Nanobody design against Thermoplasma ribosomal protein L29

An exposed phenylalanine on a helix near the C-terminus marks the centre of this site on 50S ribosomal protein L29 from Thermoplasma. A tyrosine and a methionine lie to one side of it, an aspartate and an asparagine to another. Every structure and binding outcome here is computed, not measured.

Target sequence: MVKIMNDKMKELVRLSSESSALDRDIIEKQLEIKKRIMRVSGLISLYRIKKGSDPPVELLKIRDRLFNEYMKK

Starting nanobody (VHH): QVQLVEYGGGSVQAGGYLRLSCVASGSTSSIQATGWYRQAPGKERELVASIFSSGSTDYADSVKGRFTISRDNAKNTVYLQMNSLKPEDTAVYYCAAVAGIDNLPMYWGQGTQVTVSS

Modelled complex:
Amino acid sequence: MVKIMNDKMKELVRLSSESSALDRDIIEKQLEIKKRIMRVSGLISLYRIKKGSDPPVELLKIRDRLFNEYMKK
Amino acid sequence: QVQLVEYGGGSVQAGGYLRLSCVASGSTSSIQATGWYRQAPGKERELVASIFSSGSTDYADSVKGRFTISRDNAKNTVYLQMNSLKPEDTAVYYCAAVAGIDNLPMYWGQGTQVTVSS
Repeated sequence: MVKIMNDKMKELVRLSSESSALDRDIIEKQLEIKKRIMRVSGLISLYRIKKGSDPPVELLKIRDRLFNEYMKK
Repeated sequence: QVQLVEYGGGSVQAGGYLRLSCVASGSTSSIQATGWYRQAPGKERELVASIFSSGSTDYADSVKGRFTISRDNAKNTVYLQMNSLKPEDTAVYYCAAVAGIDNLPMYWGQGTQVTVSS
């Protein structure tokens, strides 16, 4: 898992090597936000499957904040 | 796939109000967040209001207290109530939605013009 993420980060940086440093930084931040959203969404789904109910509101709020960051880019 | 259509744009005098509607169709159950953006000529597009599947909302500082985002799930519609409008609010307003599947695809409406004259 960690190695796959590091390899994807290297590839993203290489593909944007002809871009400005700002463009590379934006791409890296976008990948990080997406990764966090996918992880939190997985936790929410697992909780619902195991408990048959919504998780604590704090977890839902964390996902909302991440979507907001993703939308602001 | 999701399609979005904006309604309700127009021209008003400063101090007036408008309500925009964003009607979603298609795979609407996958939507996790909907936002209103605006873009004035020569300026960058900015996110002004967001509503999440939880019902939580967020606003840009420039519109807090004047704009309200809301949702009617039965109609698959997200609204933007814009009060105390200023000439600086003049822009094309777009709605956009993020699906909570795959690569978090983002769907955009075609936009609606809002013009506020002094």

Numbering runs sequentially along each chain, with no antibody scheme. At the start, the binder's CDR1 lies against target Phe67, CDR2 hydrogen-bonds to Arg63, Asp64 and Asn68, and CDR3 reaches across Tyr70 to Lys34 and Ile37. Binder framework residues Tyr37 and Leu47 cover target Met71. Each variant is made from the running best and compared with it.

1. Phe52Gln replaces a CDR2 ring that rests against target Asp64, Phe67 and Asn68. The variant is far less likely to bind, by the model. No reliable complex emerges, perhaps because a flexible, polar amide cannot supply the ring's broad packing surface.

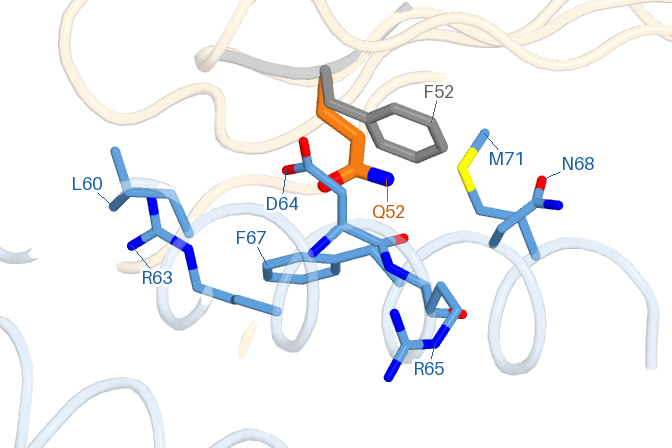
Phe52Gln laid onto the earlier pose, with the old side chain gray, the new one orange, and target residues including Asp64, Phe67 and Asn68 blue. Only one of the repeated predictions is pictured each time, with dashes for its possible hydrogen bonds; the discussion ignores those that don't recur across predictions.

2. Val98Ala+Met106Pro alters CDR3, where the valine touches target Phe67, Tyr70 and Met71 and the methionine grazes Met71 and Lys73. The pair ranks far lower and cannot be placed with confidence. Lost nonpolar packing, a loop constrained by proline, or both could be responsible.

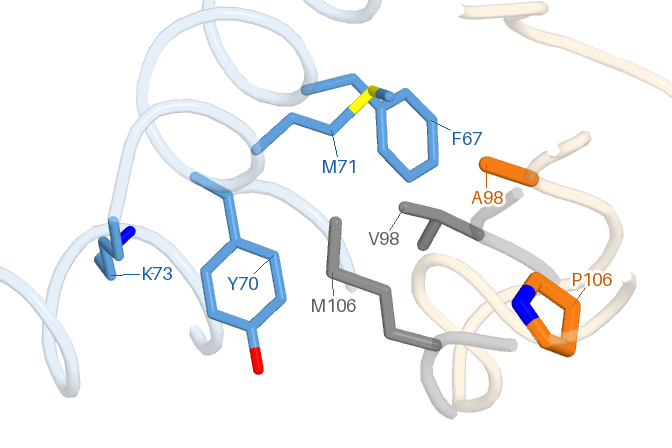
Val98Ala+Met106Pro beside target Phe67, Tyr70, Met71 and Lys73.

3. Asp58Asn changes a CDR2 residue that leans on target Asn68 and hydrogen-bonds to it. This is a better predicted binder and becomes the running best. Asn58 makes the same contacts, so they do not explain the gain; a neutral amide may be easier to bury than a carboxylate.

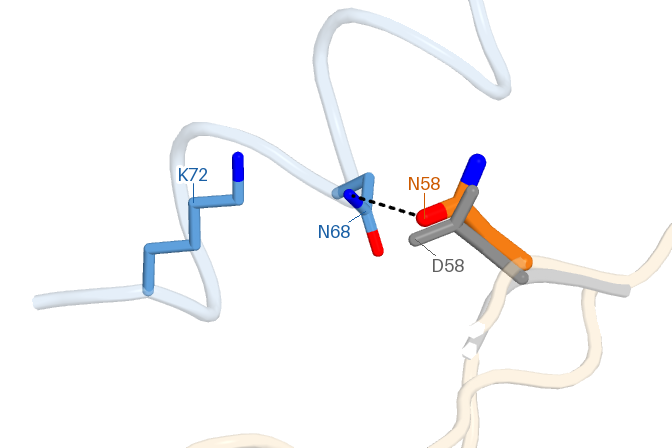
Asp58Asn with target Asn68 and Lys72.

4. Leu104Tyr puts a ring where the CDR3 leucine meets target Lys34, Ile37 and Tyr70, its backbone hydrogen-bonded to Tyr70. The variant ranks about the same and is not kept. The tyrosine retains those contacts and reaches target Phe67, while binder Ala33 loses touch with that ring, possibly an even trade.

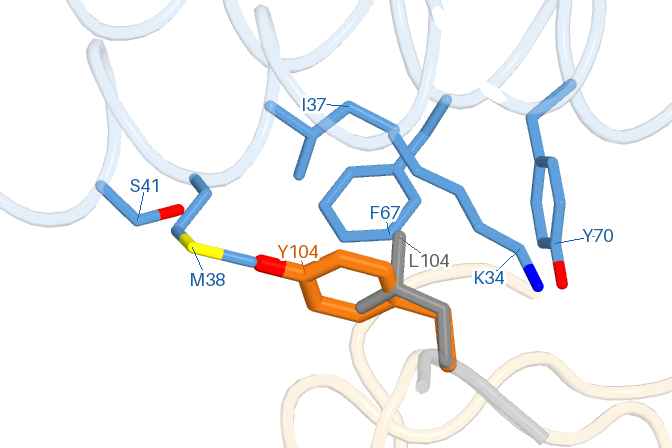
Leu104Tyr among target Lys34, Ile37, Phe67 and Tyr70.

5. Ala33Leu+Asn103Gln enlarges a CDR1 alanine that touches target Phe67 and Met71, and a CDR3 asparagine whose backbone hydrogen-bonds to target Lys34. Binding is predicted to be much weaker, with no dependable arrangement of the chains. Crowding by the leucine is plausible, but the two effects cannot be separated.

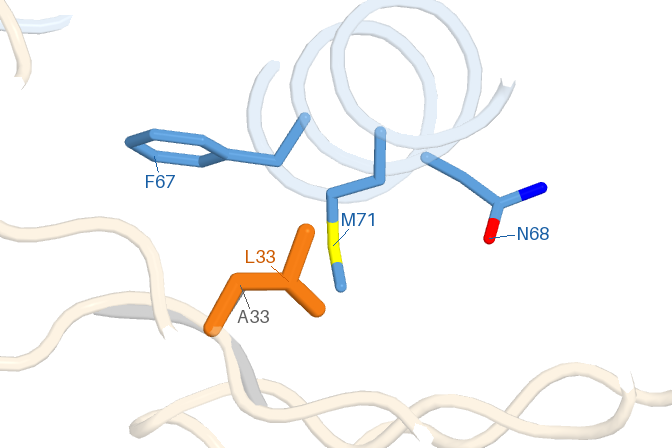
Ala33Leu overlaid on the earlier pose, near target Phe67, Asn68 and Met71.

6. Leu104Trp exchanges the leucine lying against target Lys34, Ile37 and Tyr70 for a double ring. The result is a far poorer predicted binder, and its position on the target is uncertain. Since tyrosine is tolerated here, the wider indole probably exceeds the space between the helices.

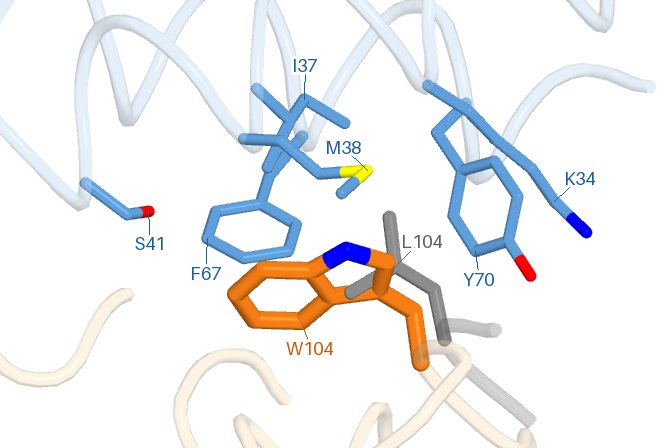
Leu104Trp with target Lys34, Ile37, Met38 and Tyr70.

7. Gly35Asp adds an acidic side chain at the end of CDR1, where the glycine only brushes target Met71. It ranks far lower. The model finds no convincing complex, likely because the substitution forces bulk and charge beside a nonpolar side chain.

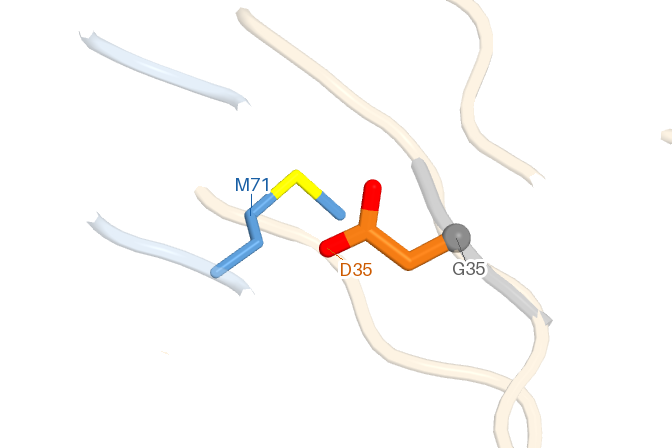
Gly35Asp superimposed on the earlier pose, next to target Met71.

8. Ala33Pro replaces the CDR1 methyl group contacting target Phe67 and Met71. By the model, this variant is much less likely to bind, and it has no well-defined binding mode. Proline removes a backbone NH and restricts the chain, which may distort this stretch of CDR1.

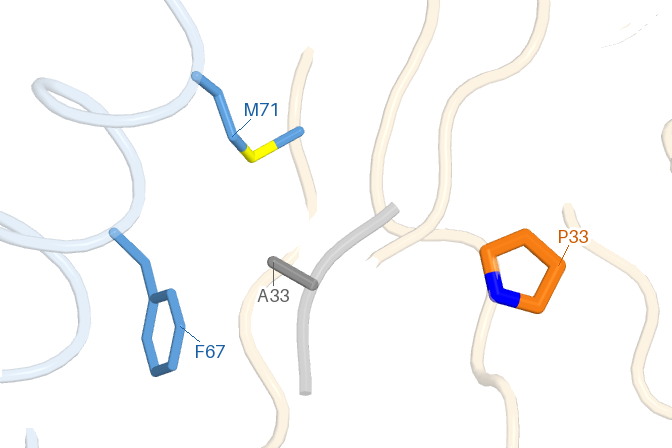
Ala33Pro laid onto the earlier pose, with target Phe67 and Met71.

9. Ser54Tyr swaps out a CDR2 serine that hydrogen-bonds to target Asp64. The variant is predicted to bind more weakly. Tyr54 instead bonds to target Arg48 and touches Leu60, while binder Met106 shifts from target Tyr70 to Met71. The new contacts apparently do not repay the lost bond to Asp64.

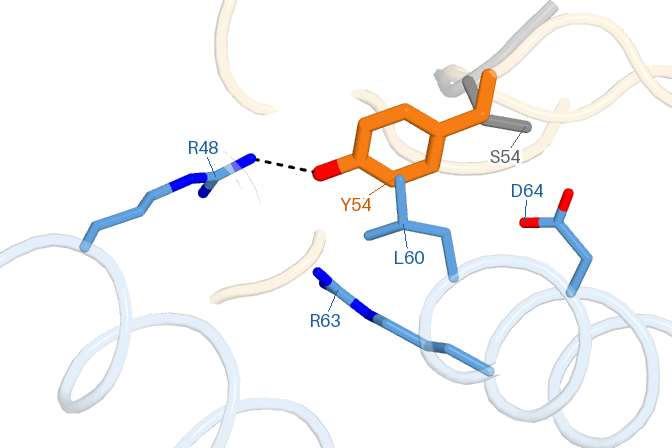
Ser54Tyr amid target Arg48, Leu60, Arg63 and Asp64.

10. Phe52Leu sets an aliphatic side chain in place of the ring over target Asp64, Phe67 and Asn68. It ranks lower. Leu52 keeps Asp64 and Phe67 but misses Asn68; binder Ser50 and Ser56 lose their hydrogen bonds to the target, and Ala33 parts from Phe67. Taken with the glutamine result, this suggests that nonpolar character helps and that the full ring also supports neighbouring contacts.

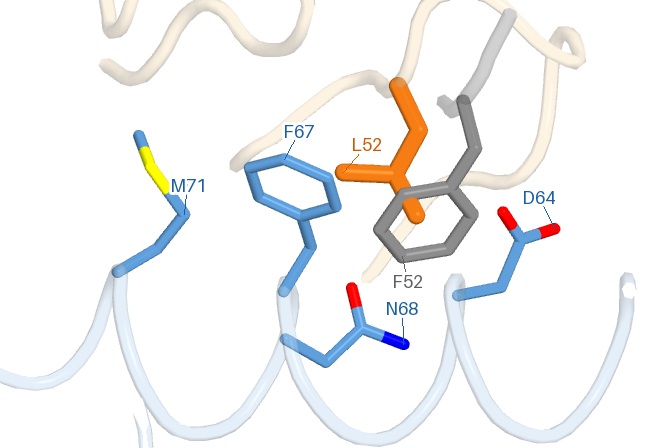
Phe52Leu facing target Asp64, Phe67, Asn68 and Met71.

11. Leu104Phe+Met106Phe makes two CDR3 positions aromatic: the leucine touches target Lys34, Ile37 and Tyr70, and the methionine touches Tyr70. The pair is predicted to bind more tightly and joins Asp58Asn in the running best. Phe104 adds target Met38 and Phe67, and Phe106 adds Met71. Binder Asn103 now rests on Lys34, while Ala33 leaves Phe67. Fuller coverage of the nonpolar patch is the likely reason, though neither ring can be credited alone.

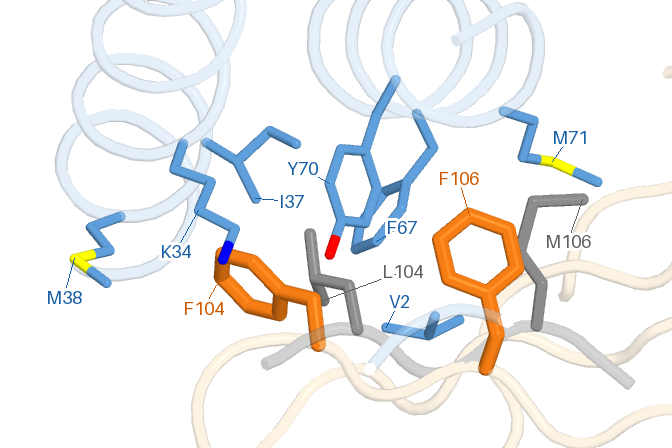
Leu104Phe+Met106Phe with target Ile37, Met38, Phe67, Tyr70 and Met71.

12. Phe104Leu+Phe106Pro replaces both rings, which together cover target Lys34, Ile37, Met38, Phe67, Tyr70 and Met71. This is a much poorer predicted binder, with no trustworthy placement. It differs from variant 3 only by proline at 106, which points to that residue, perhaps through a change in the shape of CDR3.

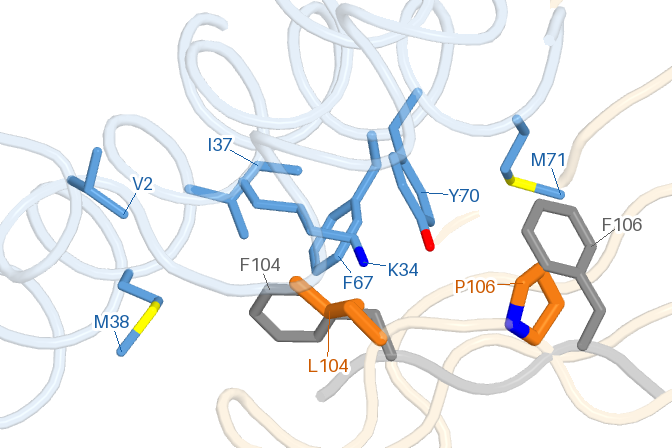
Phe104Leu+Phe106Pro near target Lys34, Met38, Phe67, Tyr70 and Met71.

13. Gly100Leu+Phe104Leu changes a CDR3 glycine that skims target Phe67, along with the ring bridging the Lys34 and Tyr70 helices. Predicted binding is essentially unchanged, and the running best stands. Leu100 meets target Ser41 and Phe67, and Leu104 keeps the ring's partners. Binder Ala33 regains Phe67, while Asn103 no longer rests on Lys34. Added packing at 100 may offset a smaller side chain at 104, or both may matter little.

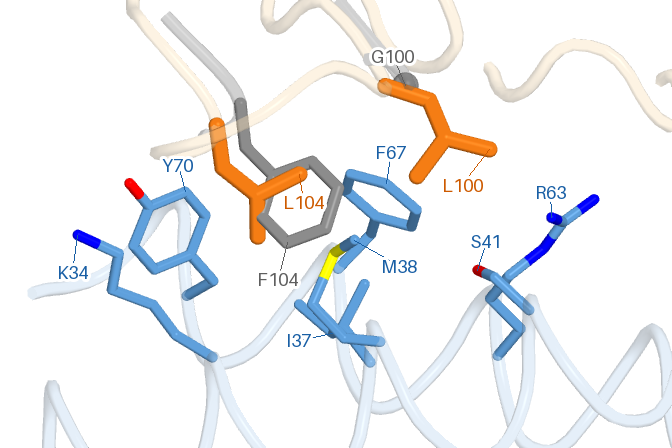
Gly100Leu+Phe104Leu alongside target Ile37, Met38, Ser41, Phe67 and Tyr70.

14. Ser50Tyr replaces the CDR2 serine hydrogen-bonded to target Asn68. The model rates it far less likely to bind and gives no clear complex. Tyrosine carries its hydroxyl much farther out, on a ring that probably has no room here.

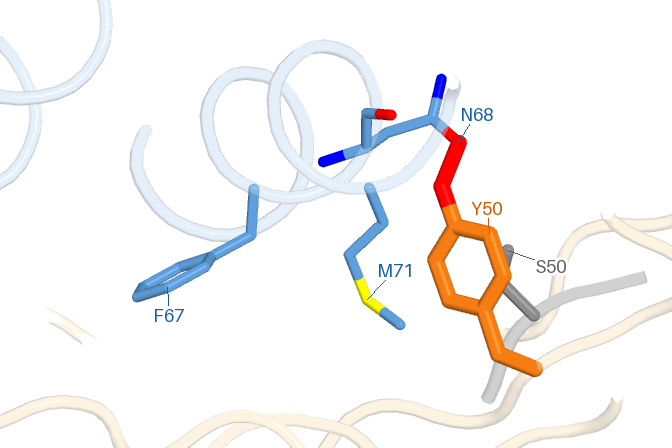
Ser50Tyr opposite target Phe67, Asn68 and Met71.

15. Ser56Asn changes another CDR2 serine, this one hydrogen-bonded to target Asp64. The variant ranks higher and is carried forward. Asn56 has the same partner, so the contacts leave the improvement unexplained; its amide may reach the carboxylate with better geometry.

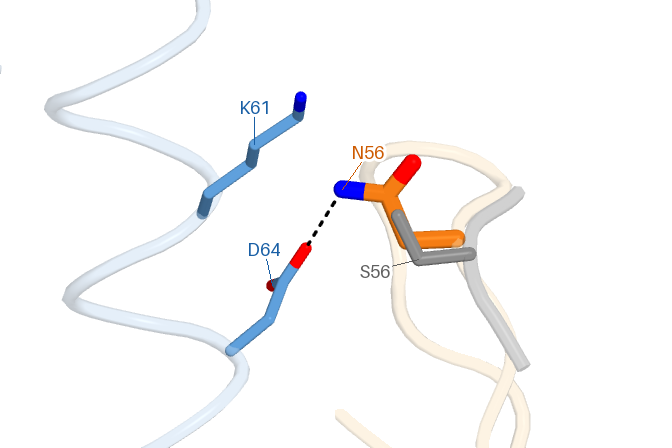
Ser56Asn with target Lys61 and Asp64.

16. Thr34Ile+Ser50Glu alters a CDR1 threonine in marginal contact with target Met71 and the serine bonded to target Asn68. It is predicted to bind far more weakly, and the complex is unresolved. A long, charged residue may fit position 50 as poorly as tyrosine seems to, but the isoleucine could also contribute.

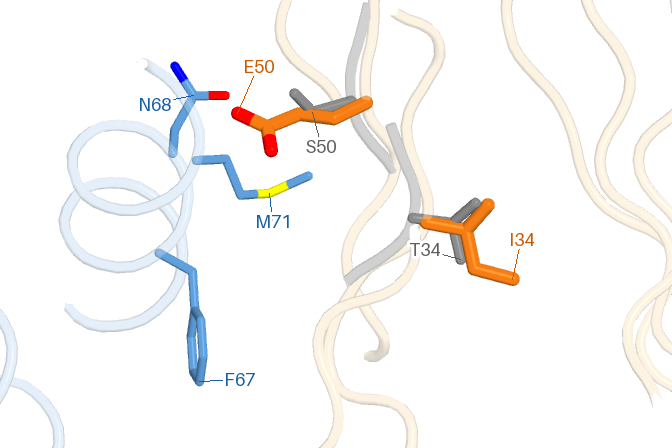
Thr34Ile+Ser50Glu overlaid on the earlier pose, by target Phe67, Asn68 and Met71.

17. Ala33Val adds a branch to the CDR1 alanine, which now touches target Met71. The variant ranks far lower. Val33 contacts both Phe67 and Met71, but binder Val98 loses Met71. Even modest extra bulk here seems to disturb the adjacent packing.

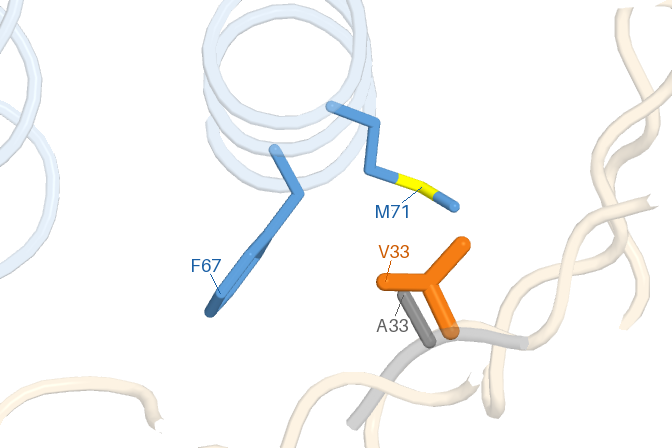
Ala33Val against target Phe67 and Met71.

The overall best is variant 15, carrying Ser56Asn+Asp58Asn+Leu104Phe+Met106Phe. It ranks far higher than the start, and its interface is predicted with moderate confidence.

Final sequence: QVQLVEYGGGSVQAGGYLRLSCVASGSTSSIQATGWYRQAPGKERELVASIFSSGNTNYADSVKGRFTISRDNAKNTVYLQMNSLKPEDTAVYYCAAVAGIDNFPFYWGQGTQVTVSS

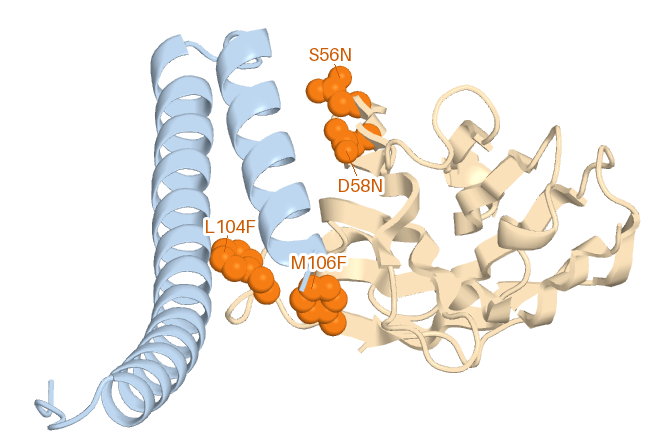
The final complex, with the target pale blue, the binder pale orange and side chains that differ from the start as orange spheres.

The predictions favor a binder that covers target Phe67, Tyr70 and Met71 with nonpolar side chains. Binder Phe52 outranks both leucine and glutamine, while Val98 and framework Tyr37 and Leu47 surround Met71. Phenylalanines at 104 and 106 are favored as a pair, though 104 also accepts leucine or tyrosine. Along the polar edge, the model prefers compact, neutral hydrogen-bonding residues: binder Ser54 and Asn56 for target Asp64, and Ser50 and Asn58 for target Asn68.

The predictions also favor keeping binder Ala33 and Gly35 small. They argue against large side chains at 50 or 54, tryptophan at 104, acidic residues at 35 or 58, and proline at 33 or 106.